# Substitutions in a minibinder against a MarR family regulator

Target, a MarR family transcriptional regulator from Limosilactobacillus: MSEATIDKIQQTIQLLRAEHNNIHGSKEQQWIKSHLDDQELGKIILDLSIVSFHVLSALESGELTGIEISERIGVTRGGVTRAAKKLLQNQLIIAQKHPDNQRNIYYSLTDRGEKLALVHDEMHESIKKKVVTELVAKYSEQDLQIVADFLNDLYELEKSID

Starting binder, 92 residues: GLDEAMEILSIILNQPLTEEQFDKYVEAAYDLLFGEDGLIPSDIAVEEFYLIISAMKKAKDNGESTDGALEALEKKVDDEEFINQLKAVLAQ

Modelled complex:
Amino acid sequence: MSEATIDKIQQTIQLLRAEHNNIHGSKEQQWIKSHLDDQELGKIILDLSIVSFHVLSALESGELTGIEISERIGVTRGGVTRAAKKLLQNQLIIAQKHPDNQRNIYYSLTDRGEKLALVHDEMHESIKKKVVTELVAKYSEQDLQIVADFLNDLYELEKSID
Amino acid sequence: GLDEAMEILSIILNQPLTEEQFDKYVEAAYDLLFGEDGLIPSDIAVEEFYLIISAMKKAKDNGESTDGALEALEKKVDDEEFINQLKAVLAQ
């Protein structure tokens, strides 16, 4: 009983991971491009990875080091470095060293970086609103709480080193 | 110690790696060499080290000179033993 259900859940999680990669590729780029009024910025997004957008989103709260971004978005420091290089080349962020911390590079958004981060946030908010509306129509609060608890338990098990 | 860091750098520079493996090995080498309790005093940021090592590997993989990447690293890290051992790794 439980093994077949767990296998189905795990298979569905793998399908969601694969679909997430497709959505954050061409579909995400198309949505953001269609909601921008800046043609030059629209061309830039074709060169940007999903990690680049997550870096922009992390910087909305203010200046961060590359290490802090890496921790917040769950990407290697190398992954952040590659994304930041592309964002710098396109003038979406700036990089600074501060006199009292020469070992860290601090990143912050430019005006164009903030604009793109906002549109990206609007995309996620739109998708979340649609998902929430459709799911609360199908499932009770109790059902959704059980799913949330299960996913958290699965996350904690996978995070353990055993 | 320095031997462990140089072994990691040899893997990075002399073996084919996936992007994930490259990131993890470079982070490990950086932490050993320049991290909070690292072997070599330097103000080099992990991003600077990453970009220099990435350029060095690209040059080596393409059969091109690594002198530019070495010069960039020497400007950030003033340690003759480290630089000499890295040159030996690049010669492999």

The site on the target comprises helical residues G66, I67, R77, G78, G79, T81, R82 and K85, loop residues T76, K97, Q102, R103 and I105, and Y107 on a strand. The binder faces it with helix 2, helix 3 and the loop between them. All structures and effects on binding are estimates from a structure prediction model, and none is measured.

Each mutant is built on and compared with the working design, the best one up to that point. Substituted positions always belong to the binder, and the residues they contact belong to the target.

## Helix 3 and the surface around T81 and I105

The first mutant combines Y to K at position 30 with E to D at position 47. Y30, in helix 2, only grazes R103, while E47, in helix 3, rests against T81 and I105. Predicted binding is much weaker, and no reliable complex emerges. Aspartate keeps the charge but may be too short to fill the place of glutamate, although losing the aromatic ring at 30 could also matter.

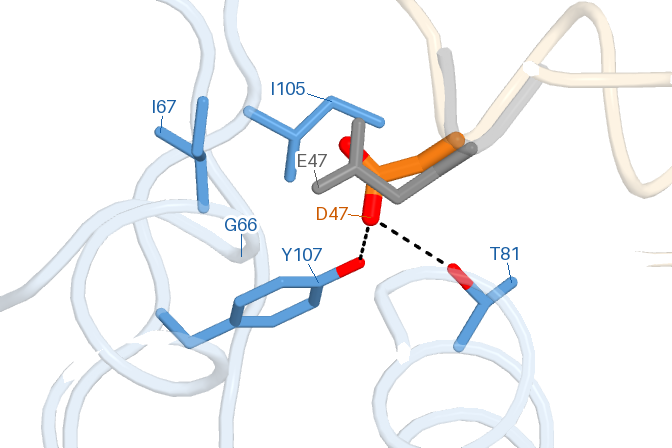
E to D at binder position 47 near target T81, I105 and Y107, with the old side chain gray, the new one orange and target residues blue. Each close-up shows one of several predicted models, with close polar atoms joined by dashes; the text follows the consensus of the predictions, so the two can differ.

The next mutant has E to P at position 47, again replacing the side chain that lies on T81 and I105, and Q to E at position 85, a helix 5 residue with no consistent target contact. It ranks far lower, and its placement is uncertain. Proline is the likelier cause, since it removes the long acidic side chain and lacks the backbone NH used in helical hydrogen bonds.

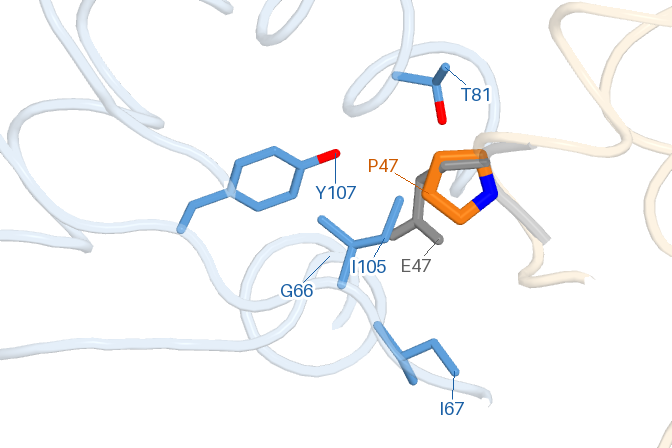
E to P at position 47, overlaid on the earlier pose beside target T81, I105 and Y107.

E to G at position 48 is paired with K to M at position 76. E48 forms a salt bridge with K97 and leans on I105, and the binder's K76, in helix 4, holds a like charge near K97. The predicted effect is strongly negative, with no dependable binding geometry. Glycine can supply neither contact of E48 and tends to loosen helices, which may outweigh any relief of repulsion at 76.

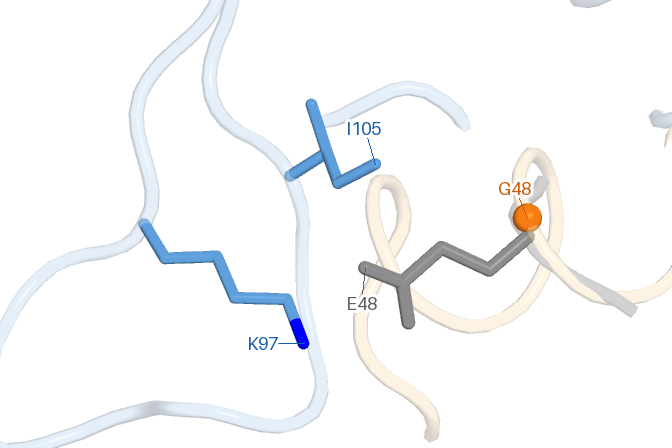
E to G at position 48, overlaid on the earlier pose with target K97 and I105.

## The contacts around R82

In helix 2, E to Q at position 19 accompanies D to L at position 23. Both original residues form salt bridges with R82, and D23 also hydrogen bonds to the target's T76 and fits against G78. The pair is predicted to be very harmful, leaving the binder without a well-defined position. R82 loses its acidic partners, a plausible cause that cannot be divided between the two substitutions.

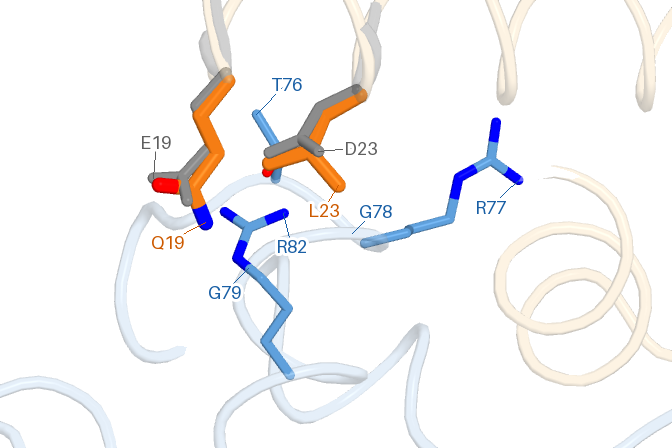
D to L at position 23 and E to Q at position 19, overlaid on the earlier pose near target T76, G78 and R82.

Another mutant carries E to W at position 36 and Y to I at position 50. E36, in the loop, just brushes R103. Y50, in helix 3, covers G78, T81 and R82 and hydrogen bonds to R82. Predicted binding is far weaker, and the complex is poorly defined. A flat ring probably suits the surface that glycine leaves exposed, and isoleucine offers neither that shape nor a hydroxyl. The tryptophan may contribute as well.

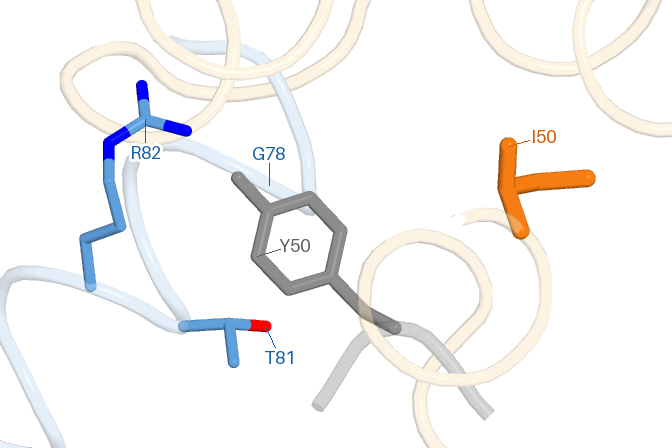
Y to I at position 50, overlaid on the earlier pose against target G78, T81 and R82.

## The binder loop and the region of K97 and I105

D to N at position 43 is combined with K to L at position 76. D43, in the loop, makes a backbone hydrogen bond to K97 and touches Q102, and the binder's K76 is the positive charge close to K97. This mutant ranks higher and becomes the working design. N43 retains the contacts of the aspartate, while L76 has no lasting contact with the target. Less repulsion from K97 is a reasonable explanation, provided the earlier mutant with methionine here suffered from losing E48. Neither substitution is tested alone, however.

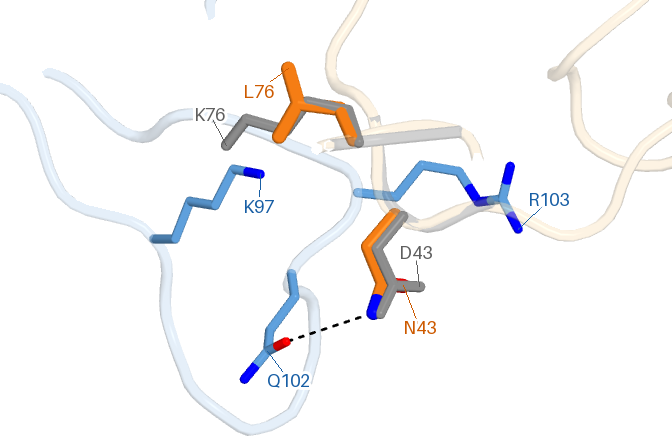
D to N at position 43 and K to L at position 76, with target K97, Q102 and R103.

On this background, A to S at position 45 joins E to P at position 47. A45, in the loop, sits against I105. E47 contacts T81 and I105 and now also Y107, to which it hydrogen bonds. The predicted effect is large and negative. Both new residues still touch I105, but P47 reaches neither T81 nor Y107. Together with the earlier mutants at 47, this suggests that the reach and polar tip of glutamate matter.

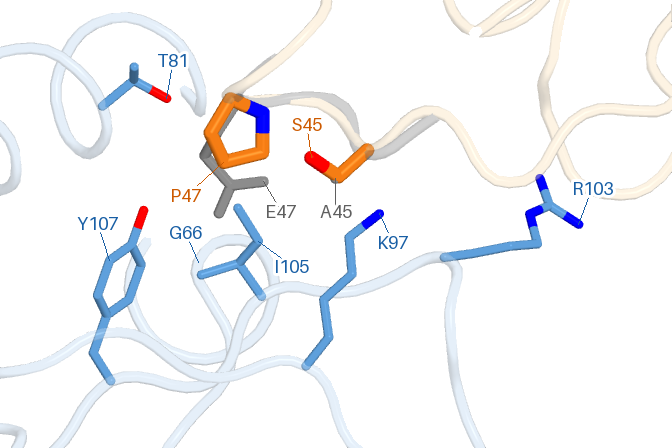
E to P at position 47 and A to S at position 45, near target T81, I105 and Y107.

## Helices 2 and 3 around T76 and R77

D to S at position 23 comes with F to I at position 34. D23 engages the target's T76, G78 and R82, and in the starting complex F34 makes a backbone hydrogen bond to R103. The mutant ranks much lower and yields no trustworthy arrangement. Serine can hydrogen bond but, like leucine, cannot form a salt bridge with R82. The branched isoleucine might separately disturb the end of helix 2.

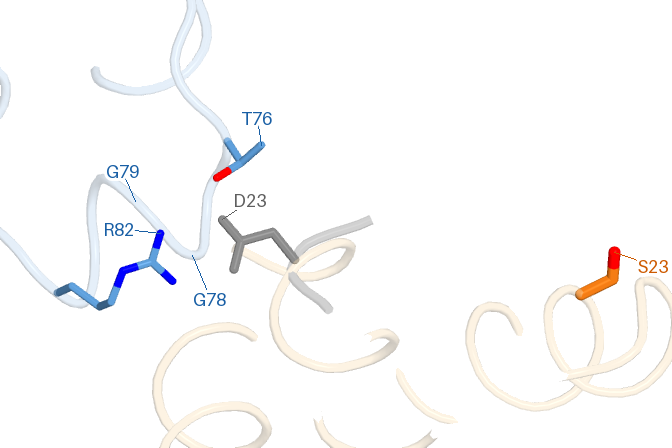
D to S at position 23, overlaid on the earlier pose near target T76, G78 and R82.

Within helix 3, V to D at position 46 is made alongside I to L at position 53. V46 lies against R77, and I53 has no regular contact with the target. Predicted binding is stronger, and both substitutions enter the working design. D46 stays against R77, adds a salt bridge to it and also touches I67, while L53 remains out of contact. The binder's E27 exchanges its own salt bridge with R77 for a further backbone hydrogen bond. An acid plausibly complements this arginine better than valine does, though an internal effect of L53 cannot be excluded.

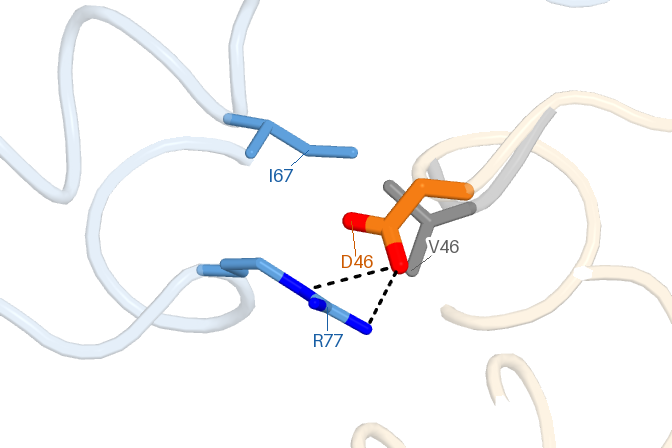
V to D at position 46, beside target I67 and R77.

The following mutant has D to L at position 23 and E to Q at position 36. It replaces the aspartate that links the target's T76 and R82, and a glutamate at the fringe of R103. The combination is predicted to be severely harmful, and no convincing complex forms. Here E19 is intact and the accompanying substitution is mild, which strengthens the inference that D23 itself is needed.

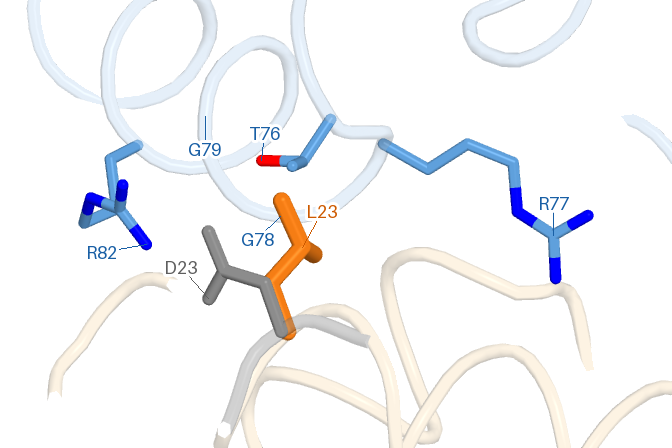
D to L at position 23, overlaid on the earlier pose with target T76, G78 and R82.

## Contacts with R77 and R103

D to P at position 31 is paired with G to Q at position 35. D31, in helix 2, forms a salt bridge with R77, and G35, in the loop, hydrogen bonds through the backbone to R103. Predicted binding becomes much weaker, with no clear placement on the target. Proline removes the charge and may distort the helix, while glutamine may not tolerate a turn shaped around glycine.

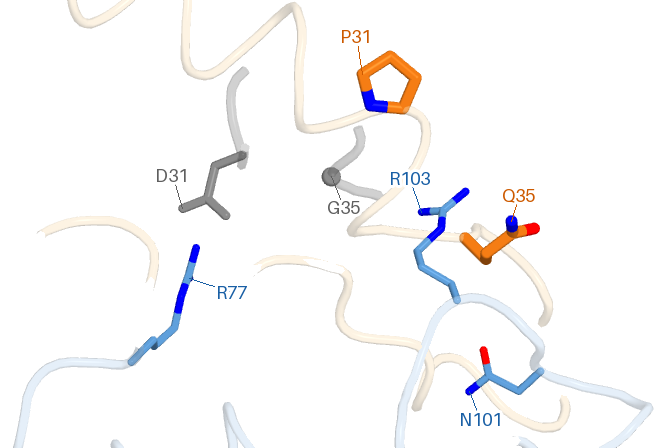
G to Q at position 35 and D to P at position 31, overlaid on the earlier pose near target R77 and R103.

D to L at position 31 again replaces this salt-bridging residue, now together with S to T at position 42, a loop residue that scarcely meets R103. The mutant ranks lower and is not kept. L31 makes only a glancing contact with R77, and T42 gains a backbone hydrogen bond to R103. Elsewhere in the binder, E27 trades its backbone hydrogen bonds with R77 for a salt bridge, D46 no longer packs against R77, and Y50 packs against R82 again. Losing the acid at 31 seems to unsettle the contacts around R77, though T42 may share in the loss.

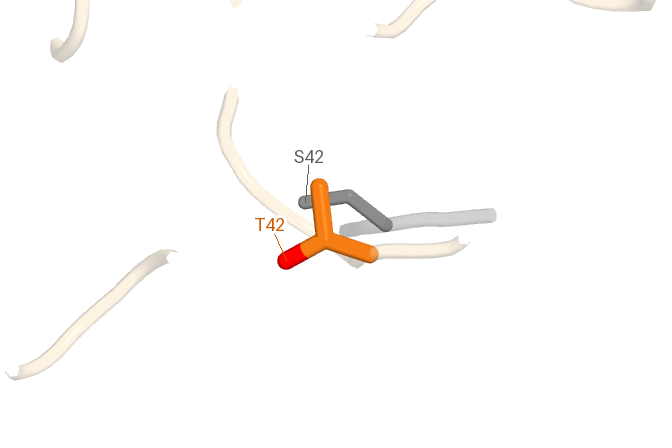
S to T at position 42, with no target residue near enough to be drawn.

## The margins of the site

A to Q at position 45 and E to W at position 47 enlarge two residues that rest on I105, with E47 also contacting T81 and Y107. The predicted effect is strongly negative, and the binder's position is unresolved. The larger side chains may crowd this surface, and tryptophan, like aspartate and proline, is unlikely to reproduce the fit of glutamate.

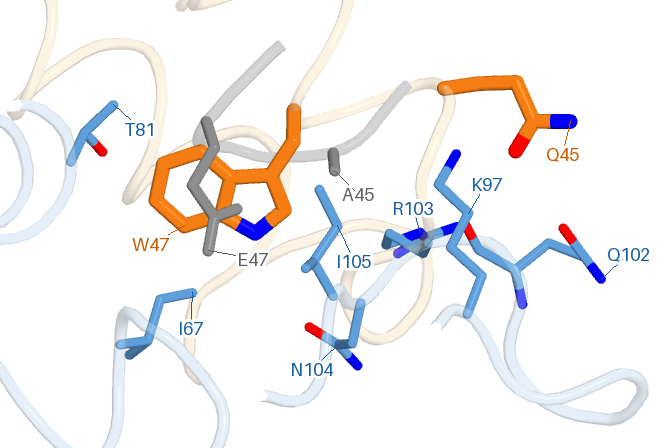
E to W at position 47 and A to Q at position 45, overlaid on the earlier pose near target T81, K97 and I105.

K to R at position 24 accompanies E to N at position 36. The original residues make only marginal contact, K24 with the target's T76 and E36 with R103. The pair is predicted to be harmless but no help, so the working design stays as it is. R24 settles against T76, N36 remains peripheral, and the binder's N43 loses its backbone hydrogen bond to K97. This tolerance suggests that the earlier mutants at 36 suffer mainly from their accompanying substitutions.

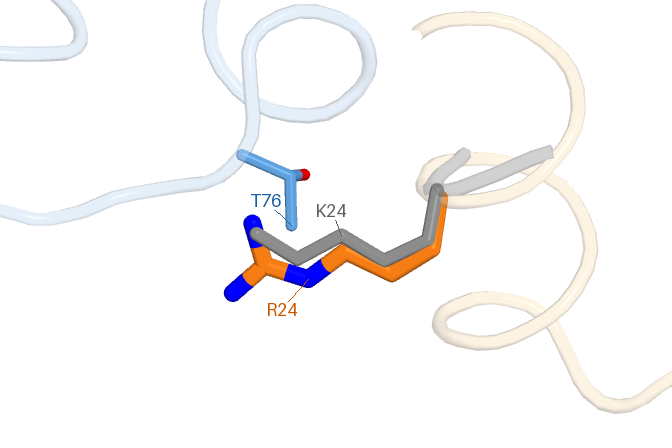
K to R at position 24, next to target T76.

E to R at position 19 is combined with S to T at position 42. E19 lies against R82 in a salt bridge, and S42 is at the edge of R103. The mutant ranks far lower and gives no reliable complex. The earlier mutant containing T42 loses less and keeps a defined interface, so the likelier cause is arginine placing a positive charge beside R82.

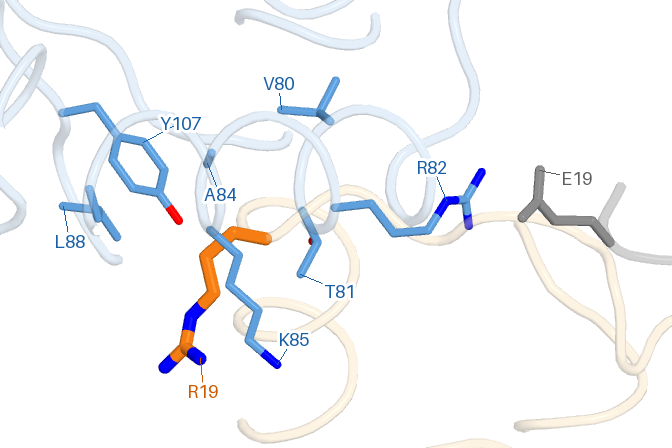
E to R at position 19, overlaid on the earlier pose near target R82 and K85.

## The resulting interface

The best design carries D to N at position 43, V to D at position 46, I to L at position 53 and K to L at position 76. Its predicted binding is much stronger than that of the starting design, and its interface is modelled with confidence.

Final binder: GLDEAMEILSIILNQPLTEEQFDKYVEAAYDLLFGEDGLIPSNIADEEFYLILSAMKKAKDNGESTDGALEALEKLVDDEEFINQLKAVLAQ

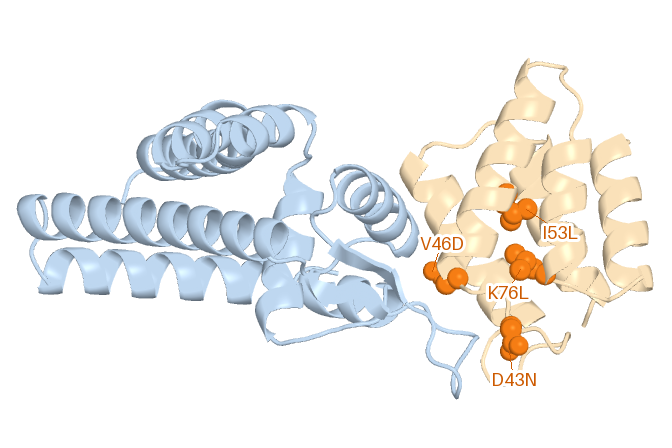
The final complex, with the target pale blue, the binder pale orange and side chains that differ from the start shown as orange spheres.

The predictions favor acidic side chains facing the target's basic residues: E19 and D23 at R82, D31 and D46 at R77, and E48 at K97, with E27 adding backbone hydrogen bonds to R77. They also favor a full-length glutamate at 47 across T81, I105 and Y107, and a tyrosine at 50 over G78 and T81. L51 and the small A45 complete the packing, and G35 and N43 provide backbone hydrogen bonds to R103 and K97. Because every mutant carries two substitutions, these individual roles remain inferences.

The predictions disfavor neutralizing or reversing those acids, placing proline or glycine in the contacting helices, and adding bulk against I105. An uncharged residue appears preferable at binder position 76 near K97, while positions 24 and 36 seem to accept modest polar substitutions.